Engineer: The target is a bacterial putative pre-16S rRNA nuclease.

Target sequence: MRILAVDYGRRRVGLAVSDELGFAASGLPTVRADSRSSAIDSVAQVASNVGAAALIVGLPLNMDGSRGPMAEAAASFADALSCATGLPVRLWDERLTTVAARRTMRETGLRDRDKEGTLDRLAAVLLLNSYLQAQESAEP

Starting minibinder sequence: QIIRRPEFTIVLEEVGGIVYAFVDTKYADDPQVFSFRAKRYSESEIIELALRYAENYVAELKAQ

The predicted pose of the binder on its target:
């Protein structure tokens, strides 16, 4: 099944989608929205366009595992997406994706200007791959 | 590894059992990102997939 990964942010929402088997992933254009409701509508439309059967939403926990304001906002966004799409939506721990994204960008030599949009896509792809790898480890 | 073609360049980087493909093209401002499970594909299959994904992506951009 195709899974849409959502890296929630106040002004930008990073997106990535898996193939049917979860062996490949593609970054998607960043959703930039003026309001929470337009962001929800845009992500719901993306989920429909790519044929997603489930969504995961990044949960930006504090390093001690507690929820801060951004994590509460992400959880609220996930609930709204579930209502808007009628699809299963899961929260997924996001604490490692930004560090890995910066390391990967540095190692590839991408320019800083070109990295902003690519960083959004990469962060969503890393979130998606973290989920998919955990599902593989749960299989005996 | 770097794959160069007339309309795009692909940079491949393996991290944690996943190969990331960054596709740079004049038809877009920001590089696109794809990833492939290294344990599911041989090295030659990864290169073929990266080329196919990049070609499809560039074709979609040109059709806009």
């Amino acid at each position: 099944m195709r899974i849409l990964a959502v890296d929630y942010g106040r002004r930008r929402v990073g997106l990535a989608v898996s193939d049917e088997l979860g062996f490949a992933a593609s970054g998607l254009p960043t959703v930039r929205a003026d309001s929470r409701s337009s962001a929800i509508d845009s992500v719901a439309q993306v989920a429909s366009n790519v044929g997603a059967a489930a969504l995961i939403v990044g949960l930006p926990l504090n390093m001690d595992g507690s929820r801060g304001p951004m994590a509460e906002a992400a959880a609220s966004f996930a609930d709204a997406l579930s209502c808007a799409t009628g699809l299963p939506v899961r929260l997924w721990d996001e604490r490692l994706t930004t560090v890995a994204a910066r390391r990967t960008m540095r190692e590839t030599g991408l320019r800083d200007r070109d990295k902003e949009g690519t960083l959004d896509r990469l962060a969503a792809v890393l979130l998606l791959n973290s989920y998919l790898q955990a599902q593989e480890s749960a299989e005996p | 590894q770097i794959i160069r073609r007339p309309e795009f360049t692909i940079v491949l980087e393996e991290v944690g059992g996943i190969v990331y493909a960054f596709v740079d093209t004049k038809y877009a401002d920001d590089p696109q990102v794809f990833s492939f499970r290294a344990k599911r594909y041989s090295e030659s299959e990864i290169i073929e997939l990266a080329l196919r994904y990049a070609e499809n992506y560039v074709a979609e951009l040109k059709a806009q």

Analyst: All the structures and binding effects discussed here are computed, not measured.

Engineer: What does D30M+F34L do to the binder?

Analyst: It is predicted to weaken binding. Loop residue D30 rests against target G117, and methionine extends that contact to T118 and R121. On strand 4, L34 meets target S26 as phenylalanine does. However, binder P31 loses its backbone hydrogen bond to target T118, and binder Y20 and Y53 lose some packing, which may outweigh the gains.

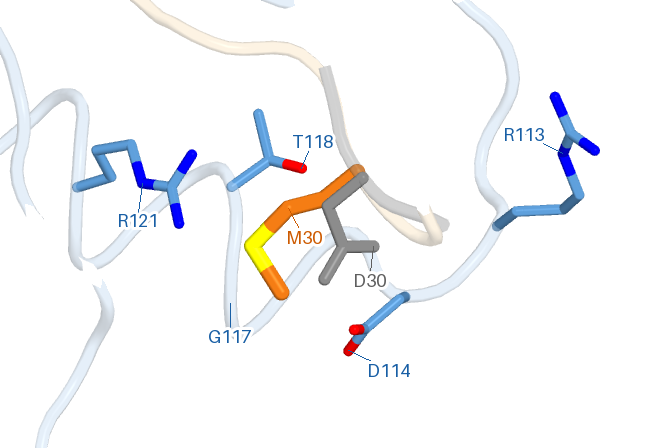
D30M near target G117, T118 and R121, with the old side chain gray, the new one orange and target residues blue. Only one of the repeated predictions is pictured each time, with dashes for its possible hydrogen bonds; the text follows the consensus of the predictions, so the two can differ.

Engineer: How about S35L+R37Y, both on strand 4?

Analyst: That is a far poorer predicted binder. Backbone pairing with target A25 and F23 survives, but leucine cannot make serine's hydrogen bond to target N129. Y37 bonds to N129 instead, giving up arginine's salt bridge to target E136. Binder G16 and I18 both lose touch with target Q133, suggesting that the new side chains crowd that helix.

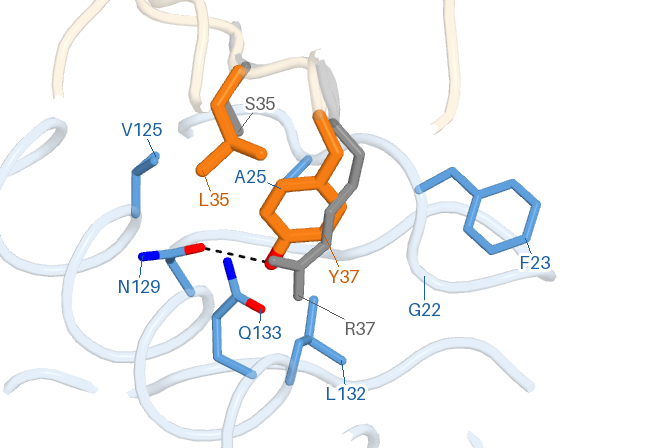
S35L+R37Y with target F23, A25, V125, N129 and Q133.

Engineer: And R37S+R40H?

Analyst: It is predicted to strengthen binding and becomes the incumbent, the design that further variants build on. S37 keeps the backbone pairing with target F23, and H40, in the following loop, still touches that residue. Both arginines' salt bridges to target E136 disappear, so they seem dispensable. Binder D29 gains a backbone hydrogen bond to target K115, but the contacts do not clearly explain the improvement.

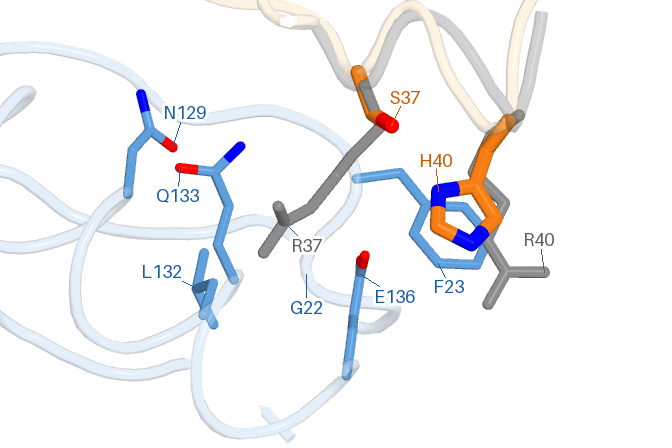
R37S+R40H beside target F23, Q133 and E136.

Engineer: What happens with Y20N+Y41N?

Analyst: Binding is predicted to weaken sharply. On strand 3, Y20 lies against target T104, L122, V125 and L126, a largely hydrophobic helical surface, while loop residue Y41 meets target F23. The short, polar asparagines hardly reach either site. Lost nonpolar packing is the likely cause, though each mutation's share is unknown.

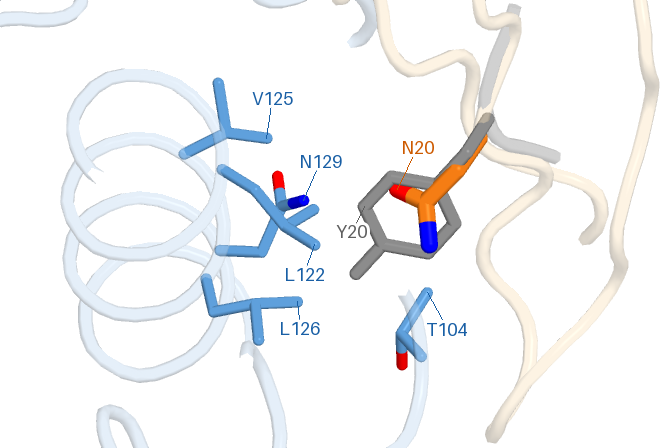
Y20N facing target T104, L122, V125, L126 and N129.

Engineer: What about S37N+Y41F?

Analyst: Predicted binding is about the same, so the incumbent stays. N37 preserves the backbone bond to target F23, and F41 preserves the ring contact with it. The hydroxyl of binder Y41 appears to add little.

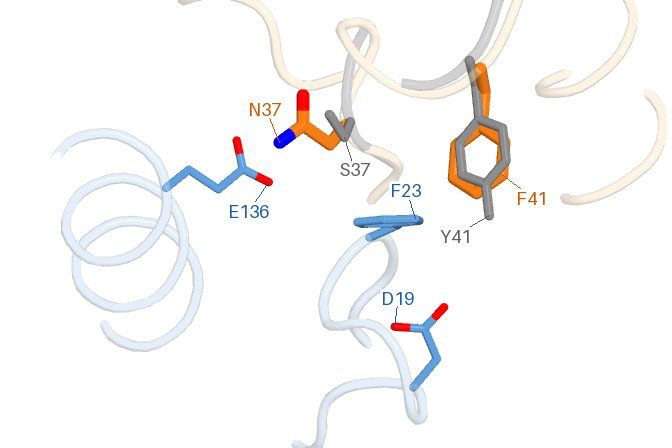
S37N+Y41F with target D19, F23 and E136.

Engineer: How does E13Y+I18T fare?

Analyst: It leaves predicted binding essentially unchanged. On strand 2, Y13 replaces a like-charge approach to target E107 with a hydrogen bond. On strand 3, T18 trades isoleucine's packing against target N129 and Q133 for a hydrogen bond to Q133. The effects may cancel, or both may be small.

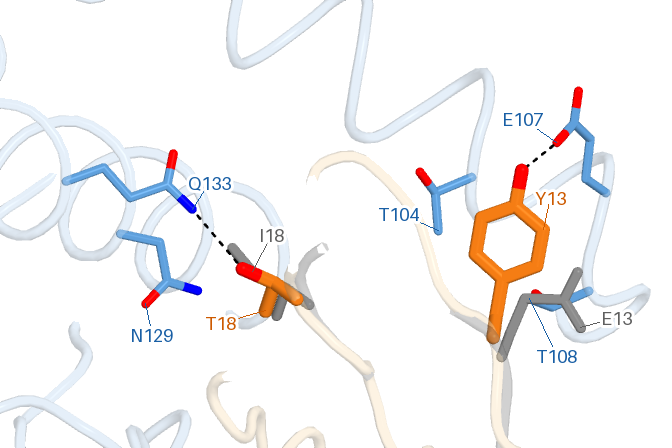
E13Y+I18T with target T104, E107, T108, N129 and Q133.

Engineer: And V15F+F34W?

Analyst: This variant is a poorer predicted binder. On strand 2, V15 touches target T104 and E107, whereas phenylalanine meets A100 and R103. W34 adds a hydrogen bond to target S26, but binder Q32 loses its bond to target R121, and binder V33 leaves target L122. The added bulk may unsettle strand 4.

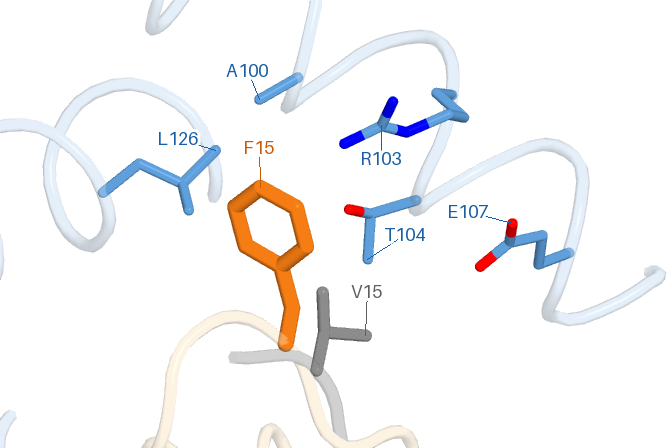
V15F among target A100, R103, T104 and E107.

Engineer: What does V33R+Y53S do?

Analyst: It is predicted to weaken binding greatly. On strand 4, R33 keeps valine's backbone pairing with target G27, but brings a positive charge against target R121 and hydrophobic L122, plausibly a poor match. On helix 1, S53 loses tyrosine's contact with target A24. Either mutation could be responsible.

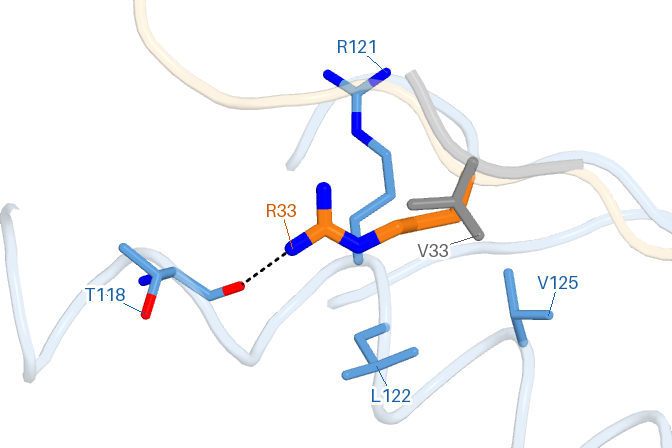
V33R beside target T118, R121, L122 and V125.

Engineer: What about F22P+F34R?

Analyst: The result is a much poorer predicted binder. On strand 3, P22 retains contact with target T108 and L110 but loses L122. Proline also lacks a backbone amide hydrogen, so it may distort the binder's sheet. R34 still meets target S26, though its charge could contribute. Elsewhere, backbone hydrogen bonds to target K115 and T118 vanish.

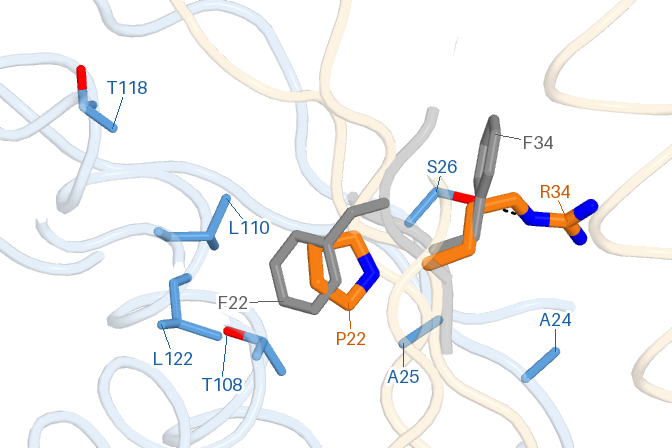
F22P+F34R with target S26, T108, L110 and L122.

Engineer: And G16D+F22L?

Analyst: Predicted binding holds level. In its loop, D16 keeps glycine's backbone bond to target Q133. L22 touches target T108 and L110 and loses L122, just as proline does, so that lost contact alone is unlikely to explain the previous result.

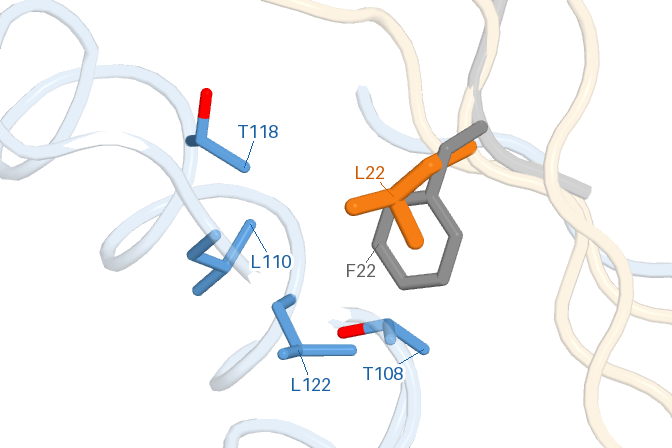
F22L near target T108, L110, T118 and L122.

Engineer: How does E13H+Y41L compare?

Analyst: It is predicted to weaken binding. H13 removes the negative charge near target E107 and adds contact with T104. L41 still touches target F23, but binder H40 no longer does. A flat ring at binder position 41 may suit F23 better than a branched chain, although H13 cannot be excluded as the cause.

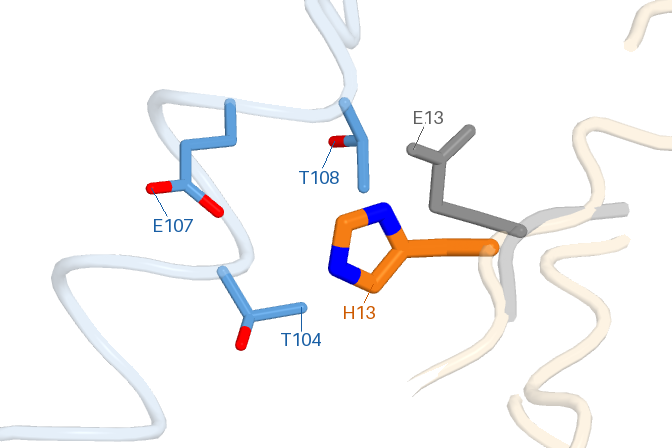
E13H beside target T104, E107 and T108.

Engineer: What comes of V15I+D29N?

Analyst: There is no appreciable change in predicted binding. I15 keeps valine's contact with target T104 but not E107. In the loop, N29 only grazes target K115, and the backbone hydrogen bond is gone, suggesting that this bond matters little.

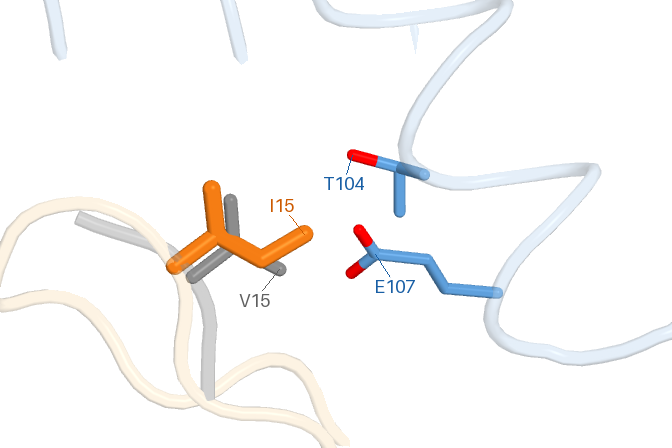
V15I next to target T104 and E107.

Engineer: And V11E+V15A, both on strand 2?

Analyst: Predicted binding is again similar. V11 only brushes target T108, and glutamate finds no lasting partner. A15 gives up valine's packing against target T104 and E107. Both positions look peripheral.

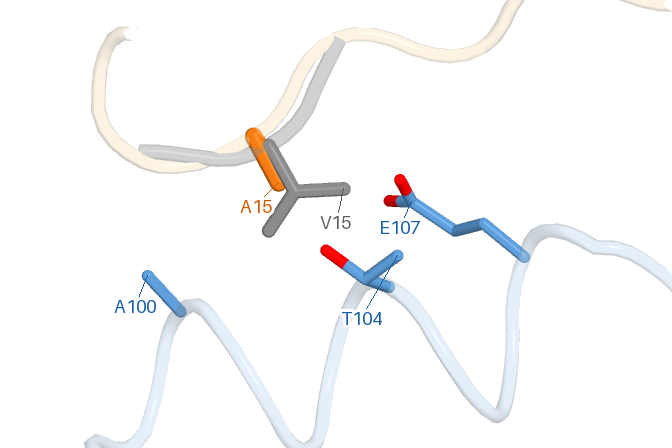
V15A with target A100, T104 and E107.

Engineer: What about V11E+P31K?

Analyst: This is a better predicted binder, and both mutations join R37S+R40H in the incumbent. Loop residue P31 rests against target K115 and T118. Lysine keeps the backbone bond to T118 and adds a salt bridge to target D112, despite the like charge of nearby K115. E11 only skims target R111. Since V11E also appears in the preceding neutral variant, the new salt bridge is the likelier explanation, though P31K is never tested alone.

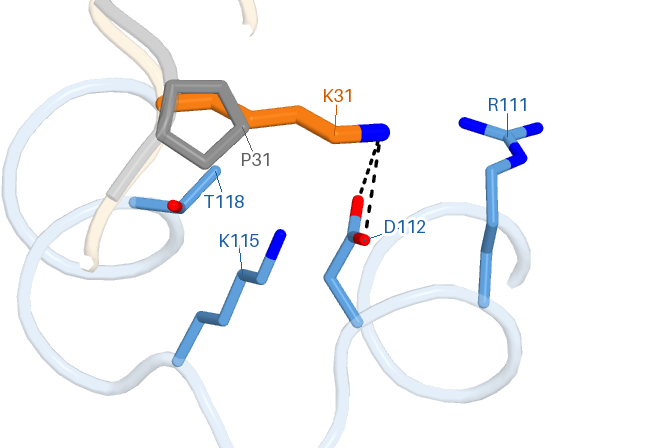
P31K among target R111, D112, K115 and T118.

Engineer: What does Y27F+Q32N do?

Analyst: It is a comparable predicted binder, so the incumbent stands. Neither ring at loop position 27 makes sustained contact with the target. On strand 4, N32 keeps glutamine's hydrogen bonds to target R121 and the G27 backbone, so either amide seems to serve.

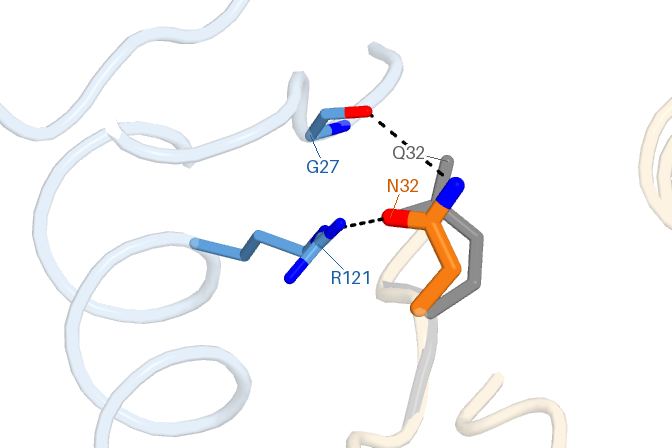
Q32N with target G27 and R121.

Engineer: How about F34T+Y41F?

Analyst: Predicted binding hardly moves. T34 keeps contact with target S26 and adds hydrogen bonds to it and the A25 backbone, while F41 stays against target F23. Binder position 34 apparently needs no ring, perhaps because threonine favors strands and suits this polar neighbor.

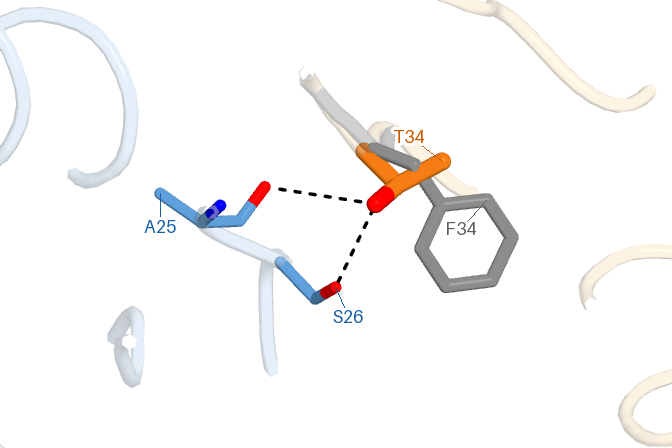
F34T beside target A25 and S26.

Engineer: And F22M+D29S?

Analyst: The pair is predicted to leave binding much as it is. Binder F22 contacts target L122, whereas methionine only brushes T108 and T118. S29, like the aspartate it replaces, scarcely reaches target K115. Again, the ring at binder position 22 seems optional.

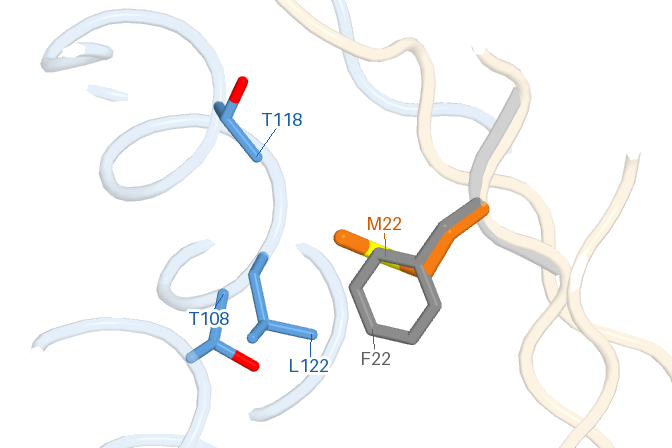
F22M near target T108, T118 and L122.

Engineer: What happens with H40N+Y41H?

Analyst: Predicted binding is on a par with the incumbent's, so neither mutation is kept. N40 loses histidine's contact with target F23, while H41 maintains tyrosine's. This fits the idea that a ring at binder position 41 is enough for this loop.

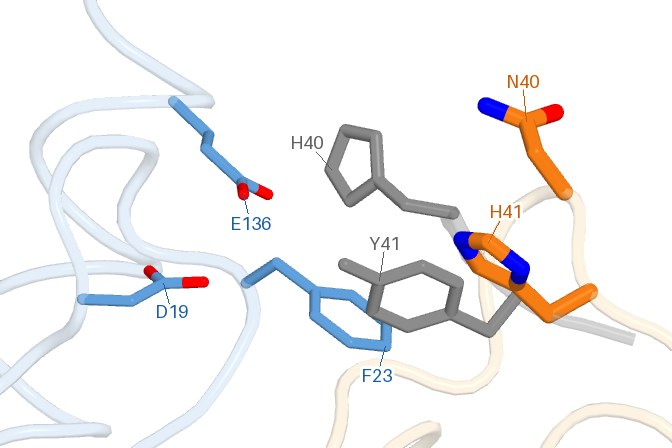
H40N+Y41H with target D19, F23 and E136.

Engineer: Which design comes out best?

Analyst: The one carrying V11E+P31K+R37S+R40H, a far better predicted binder than the start, with a confidently modelled interface.

Final sequence: QIIRRPEFTIELEEVGGIVYAFVDTKYADDKQVFSFSAKHYSESEIIELALRYAENYVAELKAQ

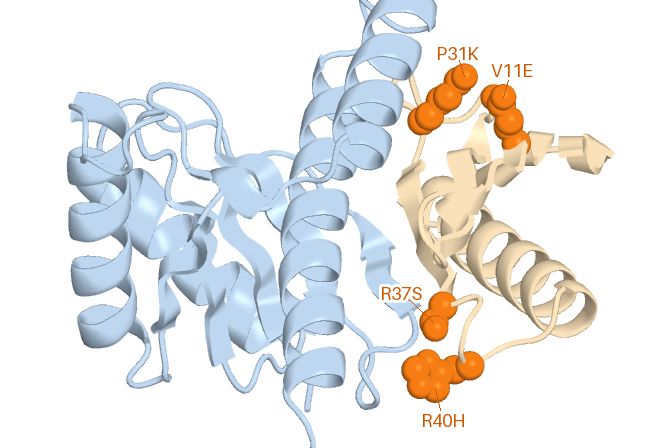
The final complex, with the target pale blue, the binder pale orange and side chains that differ from the start as orange spheres.

Engineer: What does this target want from a binder?

Analyst: The predictions favor a strand whose positions 33, 35 and 37 pair backbone to backbone with target G27, A25 and F23. Compact side chains suit it: valine at 33 against target R121, L122 and V125, serine at 35 bonding to target N129, and serine or asparagine at 37. An amide fits at binder position 32, and phenylalanine or threonine at 34.

Around that strand, they favor binder Y20 over target L122, V125 and L126, a ring at binder position 41 against target F23, and probably lysine at 31 reaching target D112. Binder position 22 accepts phenylalanine, leucine or methionine, and salt bridges from 37 and 40 appear unnecessary.

The clearest things to avoid are shrinking binder Y20 and Y41 to asparagine, putting leucine at 35 with tyrosine at 37, charging 33 while shrinking Y53, and combining proline at 22 with arginine at 34. Leucine and tryptophan at 34 also appear only in poorer predicted binders. Because the mutations come in pairs, each single-position preference remains an inference.